# Design review: a three-helix minibinder on a CN hydrolase domain-containing protein

## The covered surface

The surface this binder covers is part helix and part loop: a greasy patch, ringed by acidic side chains and by exposed backbone that can accept or donate hydrogen bonds. It belongs to a CN hydrolase domain-containing protein from a marine sediment metagenome. The complexes and the binding effects described here were all computed from structure; nothing was measured.

Target sequence: MVDTAINDLKGRLAQIIQAGGDLIVIPMTSTDVDATFEDGYADEFLDTLLLDAQNVEAIGSTWARKVHLNAAITSAVDDINDLWRVILDADDTWTAVLAGNDVTEILICEDGASDAVRRCIGKWVFAVTTDGNDVTANYDQTLGIWTAA

Starting binder, a 92-residue minibinder: SLSEEEKEERIKEIEEKGEEALEELAEPLAALAAGDKKAALEILQEPHAGVVALHEGVVEDEDDEEIVAAHFEVLEEFDTKAKAVLAELKKQ

The two are predicted to dock like this:
């Protein structure tokens, strides 16, 4: 459940999506992923971000990265609120996630061929206590996951 | 429905795939020993993806309680071992 879209005053994620970019969603067990996300933009690629011992990817149970291909991402202007919105058209589901695999955040990166080219874009609070049931990240189809003013 | 022989074969296949994923956990540790921590962290994704793919196949195709139980034993063992490997990769 993503309650608040990330605001990016420079509109970089919307520009990436309009240029045909794909996104990858990455569950994290670490609290407050240590990266510079000021103005909704990270200067780090995923391979460098993951070197920090504080940043721990969820590798247990059935957690997995989720790719959102460009065709399944909507970039739209919201004239009422004077901003662009990025909307992931489909939710993400992880099935039967065993207890003891709690996550606290999800990261979004521009996807690419390796972690050396996956640019980190933003993060959300995504607090899940696992118990063997399915877990779903629901993406708001009106507010989106990301905004640019 | 499956015969007892077919069930035993399916369990053996699941156990073999789980063993393959467990053996592949040596690869990120080898990359770490070679001094390439970035590669080690990325390589860890490969055995994990194998277990996730195995899981998706089982939940989609199998109704037999013994086959499903064998899969969750593999998943629990992999979960434990993969977390230990990740913790080792995160040291320093």
């Amino acid at each position: 459940m993503v309650d608040t879209a990330i605001n990016d005053l420079k509109g970089r994620l919307a520009q990436i999506i309009q240029a045909g970019g794909d996104l990858i969603v990455i569950p994290m067990t670490s609290t407050d992923v240590d990266a510079t996300f000021e103005d909704g933009y990270a200067d780090e690629f995923l391979d460098t971000l993951l070197l920090d011992a504080q940043n721990v990817e969820a590798i247990g149970s059935t957690w997995a990265r989720k790719v959102h291909l460009n065709a399944a991402i909507t970039s739209a202007v919201d004239d009422i609120n004077d901003l662009w919105r990025v909307i992931l058209d489909a939710d993400d589901t992880w099935t039967a996630v065993l207890a003891g695999n709690d996550v606290t955040e999800i990261l979004i990166c521009e996807d690419g061929a390796s972690d050396a080219v996956r640019r980190c874009i933003g993060k959300w609070v995504f607090a899940v206590t696992t118990d063997g049931n399915d877990v779903t990240a629901n993406y708001d189809q009106t507010l989106g996951i990301w905004t640019a003013a | 429905s499956l015969s007892e022989e077919e069930k035993e074969e399916r369990i053996k296949e699941i156990e073999e795939k789980g063993e393959e994923a467990l053996e592949e956990l040596a690869e990120p540790l080898a990359a770490l020993a070679a001094g390439d921590k970035k590669a080690a962290l990325e390589i860890l994704q490969e055995p994990h993806a194998g277990v996730v793919a195995l899981h998706e196949g089982v939940v989609e195709d199998e109704d037999d309680e013994e086959i499903v139980a064998a899969h969750f034993e593999v998943l629990e063992e992999f979960d434990t071992k993969a977390k230990a490997v990740l913790a080792e990769l995160k040291k320093q």

On the target, D47, T48, L50 and L51 lie on a helix. The loops add a stretch from D52 to R65, another from T95 to N101, and the pair S114 and D115. The binder met them with helices 2 and 3. On helix 2, K37, K38 and L41 covered the target's L50/L51 end, E42 reached D115, and L44, Q45 and H48 lay around I59. On helix 3, F72 and L75 met L98, D79 and K83 bonded near G100 and N101, and K90 held the L50 to N55 backbone.

Each mutant below was built on the baseline, meaning the best design so far, and its mutations were kept only if it was predicted to bind better.

## The I59 contact and the D115 edge

The mutation L86V changed a residue on the binder's helix 3. Binding-wise, the L86V mutant was predicted to be greatly impaired. L86 had rested against the target's I59. With valine, the model gave no reliable placement, so no new contact can be read. Valine is smaller, and probably filled the space beside I59 less well. The baseline stayed as it was.

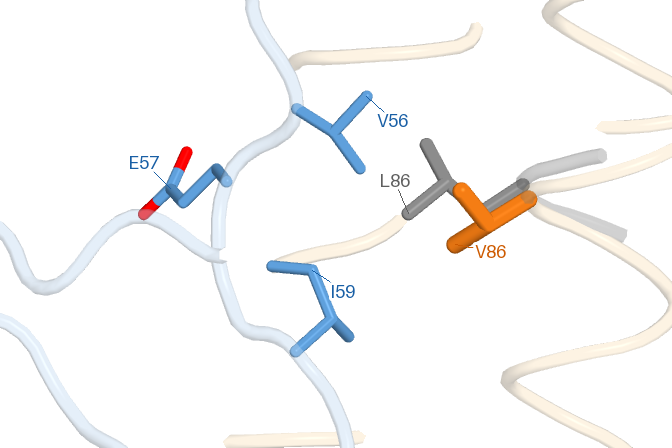
Close-up of L86V, with the old side chain in gray, the new one in orange, and target residues V56, E57 and I59 in blue. In every panel, a dashed line is a polar contact in that particular model; the text counts only contacts that most of the models share.

The next mutant carried E42R, on helix 2. Per the model, E42R probably impaired recognition of the target. E42 had touched S114 and D115 and its side chain had hydrogen-bonded to D115's backbone, despite the like charge of D115 nearby. R42 kept no lasting contact, and Q45 and H48 lost their contacts with R65 and W63. Opposite charge alone apparently did not make up for the lost hydrogen bond. The mutation was dropped.

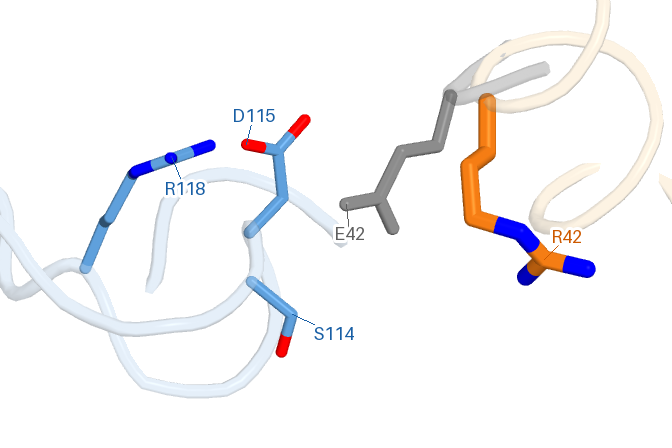
Close-up of E42R beside target residues S114, D115 and R118.

## Along helix 2, with a look at helix 1

K38R and Q45I on helix 2 were combined with H71A on helix 3. With these three mutations, the binder was predicted to bind the target far less tightly. R38 reproduced everything K38 had done: contact with D47 and L51, a salt bridge to D47 and a hydrogen bond to T48. I45 still touched R65 but lost the hydrogen bond to E57, which isoleucine's nonpolar side chain cannot make. Position 71 had no steady contact before or after. Elsewhere, H55 lost its hydrogen bonds to T95. The mutant could not show which mutation did the harm, and the baseline stood.

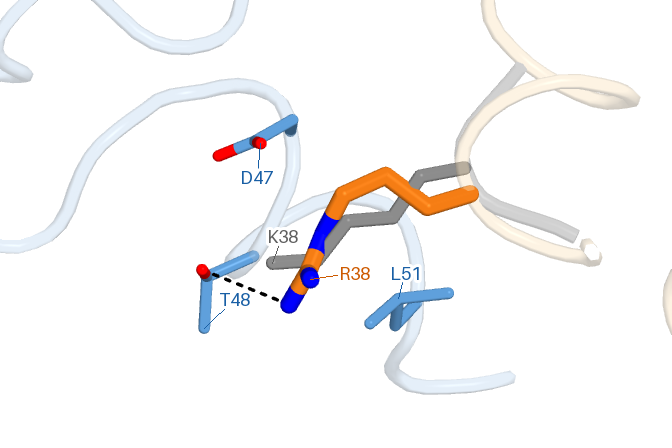
Close-up of K38R beside target residues D47, T48 and L51.

K12A was a mutation on helix 1. With K12A in place, predicted binding to the target was about the same as for the baseline. Neither lysine nor alanine met the target here, which probably explains the result; the only contact change was a new one between the binder's D79 and the target's S61. The mutation was not carried forward.

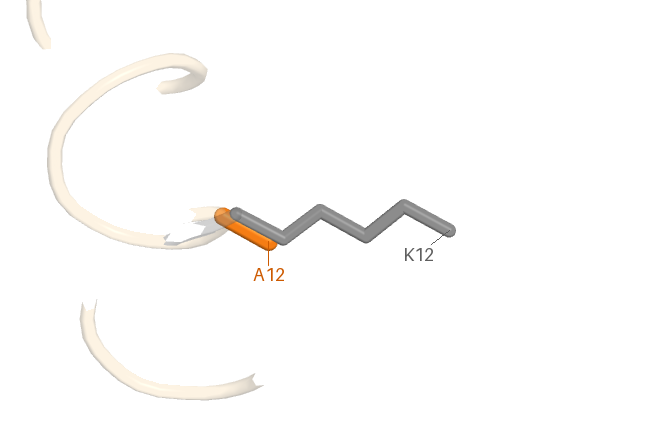
Close-up of K12A, where no target residue is close enough to be drawn.

P47V fell on helix 2, between Q45 and H48. Binding-wise, the P47V mutant was predicted to be greatly improved. Neither side chain touched the target, so any effect had to be indirect. Q45 gained contact with I59 but lost its hydrogen bond to E57; H48 gained contact with G60 and a bond to its backbone, but lost the bond to I59's backbone; E42 moved off S114. This mixed exchange does not explain so large a gain. Proline fits poorly within a helix, so valine may have let helix 2 sit better. P47V joined the baseline.

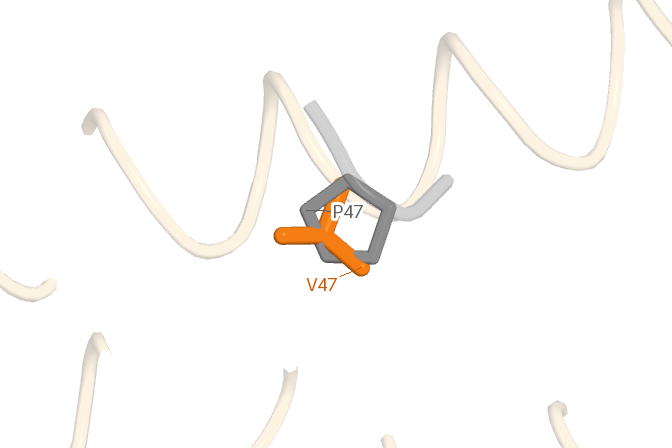
Close-up of P47V, where no target residue is close enough to be drawn.

## The L50, L51 and R65 neighborhood

Q45I now appeared alone, on helix 2. Per the model, Q45I probably impaired recognition of the target, and by a large margin. Q45 had lain against I59 and R65; I45 only grazed them, along with L50 and E57. L41 lost L51, and E42 lost its hydrogen bond to D115's backbone. A nonpolar side chain was probably a poor match for a spot bordered by charged E57 and R65. The baseline kept Q45.

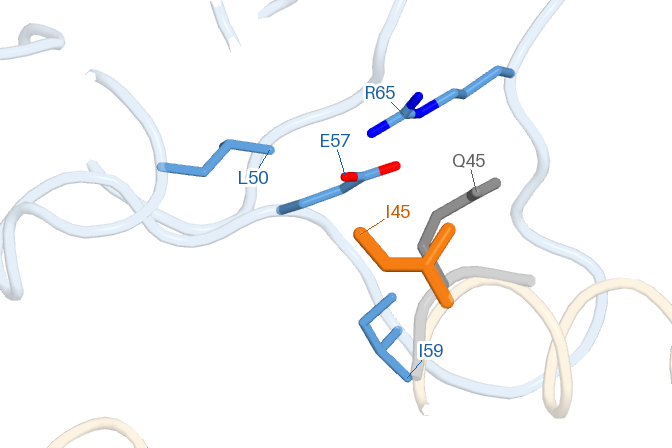
Close-up of Q45I beside target residues L50, E57, I59 and R65.

Another mutant joined L41R on helix 2, A82V on helix 3 and Q92S in the end loop. With these mutations, the binder was predicted to bind the target far less tightly. L41 had covered L50 and L51; R41 kept L50 and bonded to its backbone, but left L51. V82 made fuller contact with I59, while S92 lost a faint touch on A53. H55 gained hydrogen bonds to T95 and E76 met L98, yet K37 lost L51 and E42 lost its bond to D115's backbone. A charged arginine probably suited the leucine patch poorly, though the three mutations were not separated. None was kept.

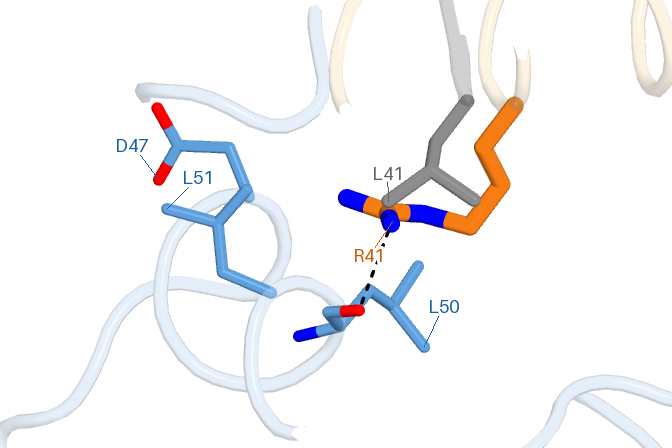
Close-up of L41R beside target residues D47, L50 and L51.

## Across both helices, from L50 to N101

The next mutant combined E42S on helix 2 with D79Y and K90E on helix 3. With them in place, predicted binding to the target was much weaker than for the baseline. All three positions had been bonded to the target: E42 to D115's backbone, D79 to N101 while touching G60, and K90 to the backbones of L50, D52 and N55 while touching V56. The mutant's placement was too uncertain to show what replaced those contacts. K90E reversed a charge near acidic D52, which may have hurt, but its share is unknown. The baseline was unchanged.

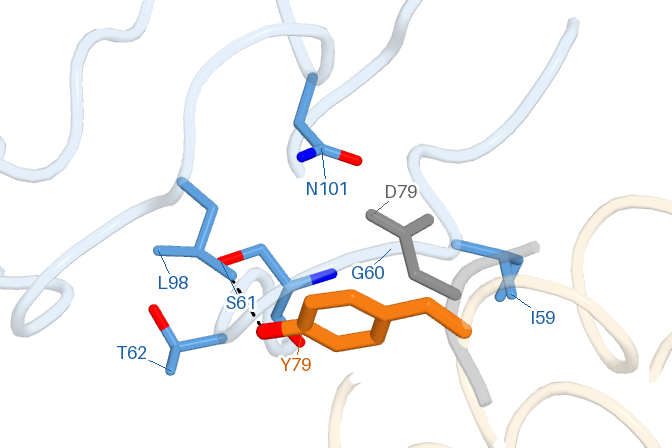
Close-up of D79Y beside target residues I59, G60, S61, T62, L98 and N101.

L41D, on helix 2, was made alone. Binding-wise, the L41D mutant was predicted to be greatly impaired. L41 had lain across L50 and L51. D41 touched only L50 and brought its negative charge near E57 and D115, both also negative. Repulsion, added to the loss of a greasy contact, is the likely reason. L41 remained in the baseline.

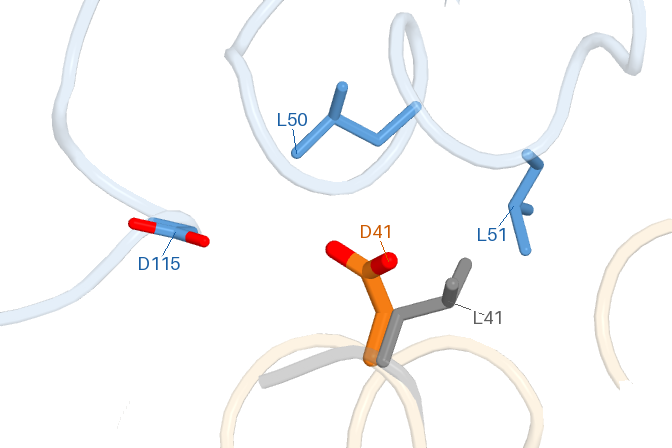
Close-up of L41D beside target residues L50, L51 and D115.

A82W was also a single mutation, on helix 3. Per the model, A82W probably impaired recognition of the target severely. A82 had only grazed I59, and tryptophan could not be placed with confidence. Its side chain is far larger than alanine's, so there was probably no room for it. The mutation was discarded.

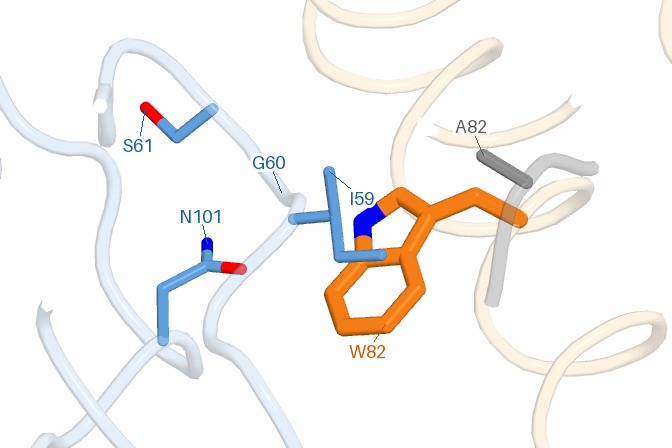
Close-up of A82W beside target residues I59, G60, S61 and N101.

## The I59 to W63 loop and the T62 contact

K38E, Q45A and H48E were made together on helix 2. With these mutations, the binder was predicted to bind the target less tightly. E38 still touched D47 and L51, but the salt bridge to D47 became a meeting of like charges. A45 merely grazed E57, I59 and R65. E48 stayed against I59, G60 and W63, exchanging a bond to S61's backbone for one to W63's and keeping the one to G60's. Gains elsewhere included a salt bridge from E42 to R118; losses included L41 on L51 and D79 on G60. Repulsion at D47 may have contributed, but the mutations were not isolated. The baseline stood.

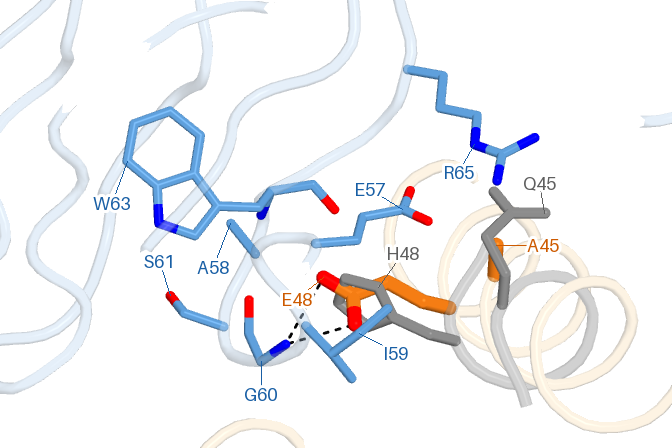
Close-up of H48E and Q45A beside target residues E57, A58, I59, G60, S61, W63 and R65.

V52L was a single mutation on helix 2. With V52L in place, predicted binding to the target was much weaker than for the baseline. V52 had touched T62; L52 touched T62 and A64. That added contact came with the loss of everything E42 had made with D115, including its backbone hydrogen bond. The larger side chain may have shifted the helix. V52 stayed for the time being.

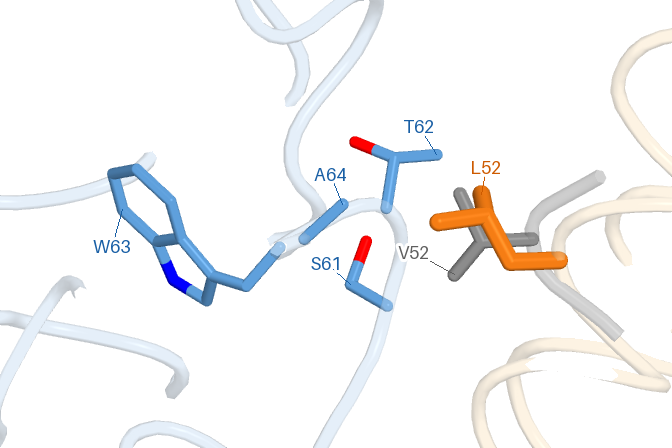
Close-up of V52L beside target residues S61, T62, W63 and A64.

K38R, V52A and H55I were combined on helix 2. Binding-wise, this mutant was predicted to be improved. R38 kept the contacts and the salt bridge K38 had made with D47 and added a hydrogen bond to T48. A52 and I55 both still touched T62. H48 now bonded to the backbones of I59 and W63 instead of G60 and S61, Q45 left I59, and the binder's V59 gained T95. The smaller alanine may have eased the fit against T62, but no single mutation can be credited. All three joined P47V in the baseline.

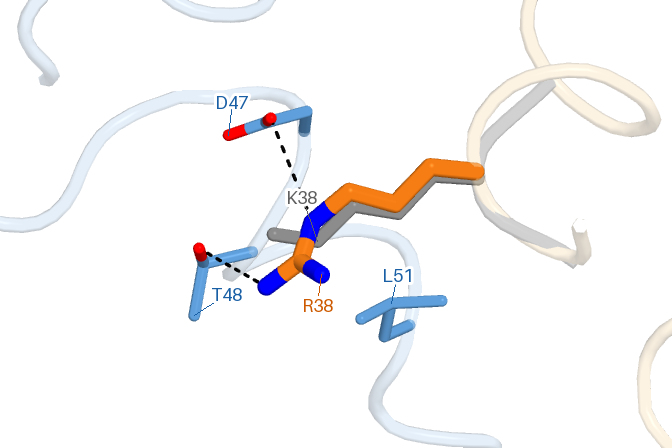
Close-up of K38R beside target residues D47, T48 and L51.

Q45E and A52Y on helix 2 were joined by D79Q on helix 3. Per the model, this combination probably impaired recognition of the target severely. In the baseline, Q45 touched R65, A52 touched T62, and D79 touched G60 and bonded to S61's backbone. The mutant had no dependable placement, so the fate of those contacts is unknown. Tyrosine is much bulkier than alanine and may have clashed near T62. The baseline did not change.

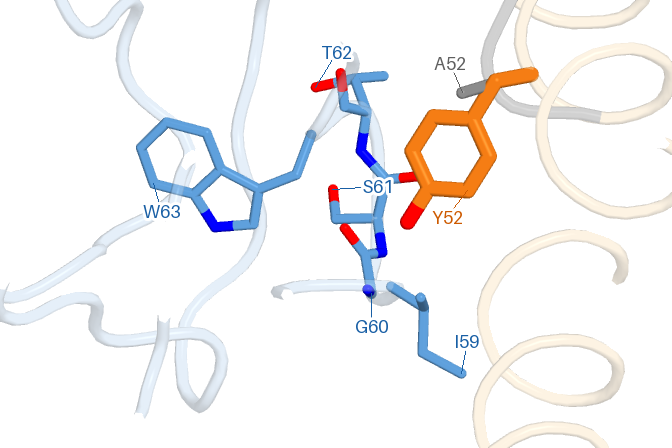
Close-up of A52Y, laid onto the earlier design's pose, beside target residues I59, G60, S61, T62 and W63.

## From D115 and L98 to the K90 contacts

E42Q and L44R on helix 2 were paired with F72Y on helix 3. With these mutations, the binder was predicted to bind the target far less tightly. E42 had bonded to D115's backbone, L44 had covered I59, and F72 had covered L98. Again the new side chains could not be placed reliably. L44R put a charge where a greasy side chain had met I59, a plausible cause that was not tested alone. None of the three was kept.

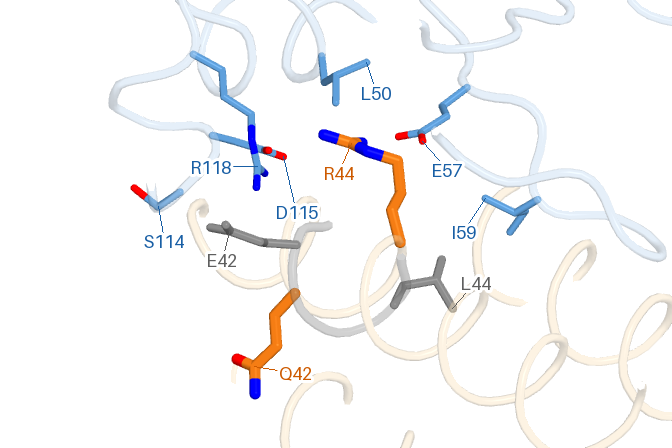
Close-up of L44R and E42Q, laid onto the earlier design's pose, beside target residues L50, E57, I59, S114, D115 and R118.

R38E on helix 2 was combined with D79G and K90Q on helix 3. With them in place, predicted binding to the target was much weaker than for the baseline. E38 touched D47 and L51 but set like charges together in place of the salt bridge. G79 only grazed G60 and lost the bond to S61's backbone. Q90 touched A53 but lost V56 and all three backbone bonds. H48 shifted its bonds from I59 and W63 to G60 and S61, and L44 left I59. Repulsion at D47 probably added to the damage, in unknown proportion. The baseline stood.

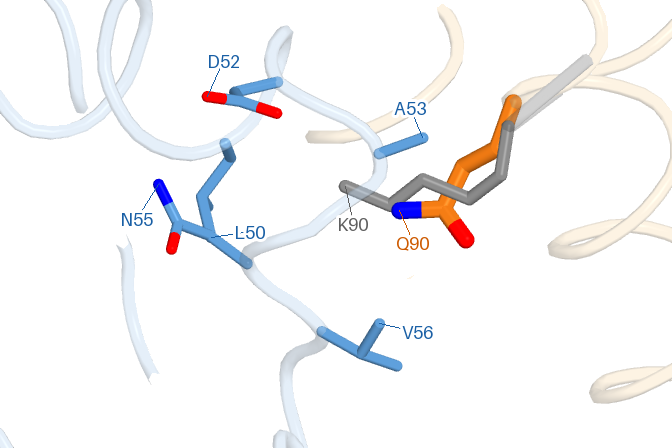
Close-up of K90Q beside target residues L50, D52, A53, N55 and V56.

H48M and A52S on helix 2 were combined with D79L on helix 3. Binding-wise, the mutant was predicted to be greatly impaired. H48 had bonded to the backbones of I59 and W63, and D79 to that of S61; A52 had touched T62. No trustworthy placement emerged for the replacements. Leucine cannot supply the hydrogen bond D79 made, which may be part of the reason. The baseline was retained.

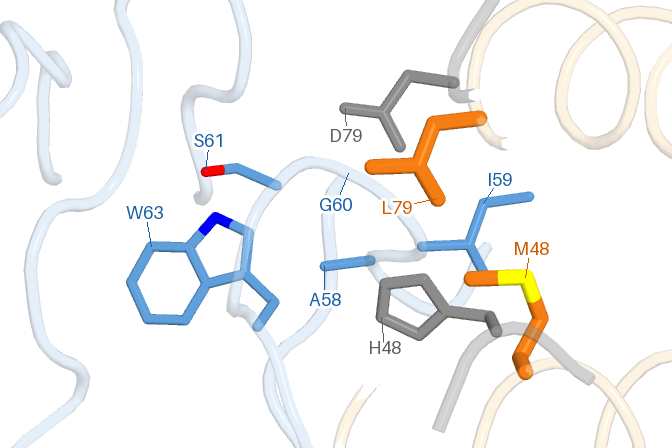
Close-up of H48M and D79L beside target residues A58, I59, G60, S61 and W63.

Q45Y on helix 2 was joined by A82F and L86F on helix 3. Per the model, the three probably impaired recognition of the target severely. Y45 touched L50, E57 and I59 but left R65; F82 met I59, and F86 met both V56 and I59. Meanwhile R38 lost its contact with D47 and its hydrogen bond to T48, and E42 came near like-charged D47 instead of D115. Three larger aromatic rings may have pushed helix 2 out of place. The baseline kept its original residues.

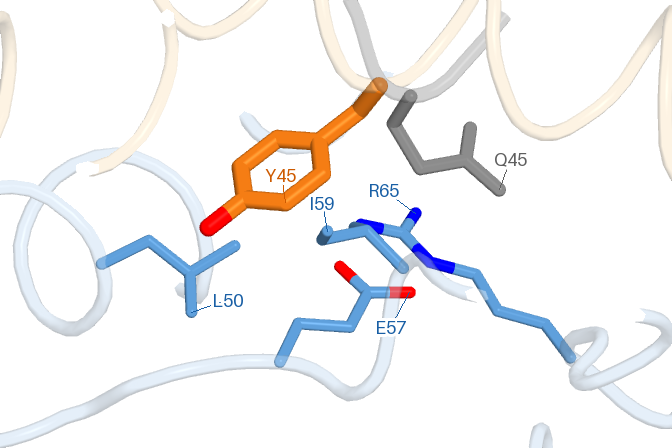
Close-up of Q45Y beside target residues L50, E57, I59 and R65.

## What this surface wants from a binder

The best design overall was therefore the baseline carrying P47V, K38R, V52A and H55I, predicted to bind far better than the starting binder.

Final binder sequence: SLSEEEKEERIKEIEEKGEEALEELAEPLAALAAGDKRAALEILQEVHAGVAALIEGVVEDEDDEEIVAAHFEVLEEFDTKAKAVLAELKKQ

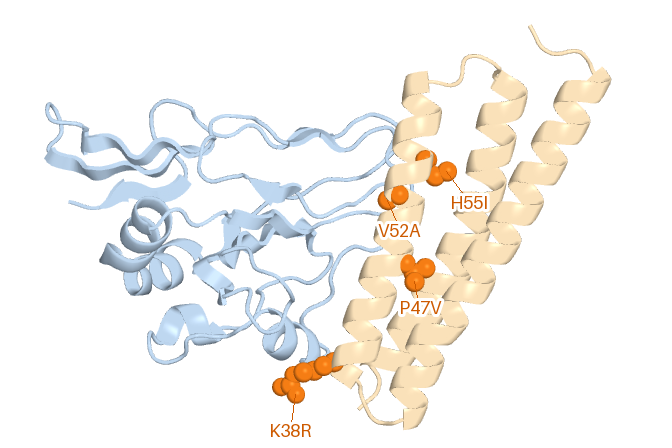
The whole final complex, with the target in pale blue, the binder in pale orange, and the side chains that differ from the start as orange spheres.

The predictions favored leucines over the target's greasy patch. L41 belonged on L50 and L51: aspartate failed there alone, and arginine failed in company. L86 belonged against I59, where even valine was too little. L44 on I59 and F72 on L98 looked useful too, but were changed only together with other residues.

Around that patch, the predictions favored polar side chains that matched their neighbors. Position 38 called for a positive charge facing D47; both mutants with glutamate there did worse, though always alongside other mutations. E42 was best kept for its bond to D115's backbone, since arginine alone was worse. Q45 was best left as glutamine: isoleucine failed alone, and alanine, glutamate and tyrosine failed in combinations. H48, D79 and K90 bonded to the loop backbone, and every mutant that changed them lost predicted binding, but none was tested singly.

Size mattered where the helices ran close to the target. Position 52 favored a small residue: leucine alone was harmful, and alanine appeared in the best design, although its own share is unknown. Position 82 was best left as alanine, since tryptophan alone was harmful.

Finally, not every useful position touched the target. Replacing P47 within helix 2 brought a large predicted gain without direct contact, whereas K12 could become alanine with little predicted effect. For further work, the predictions favor keeping the leucine contacts and the bonds to the loop backbone, and avoiding negative charge near D47, charge on the leucine patch and added bulk at positions 52 and 82.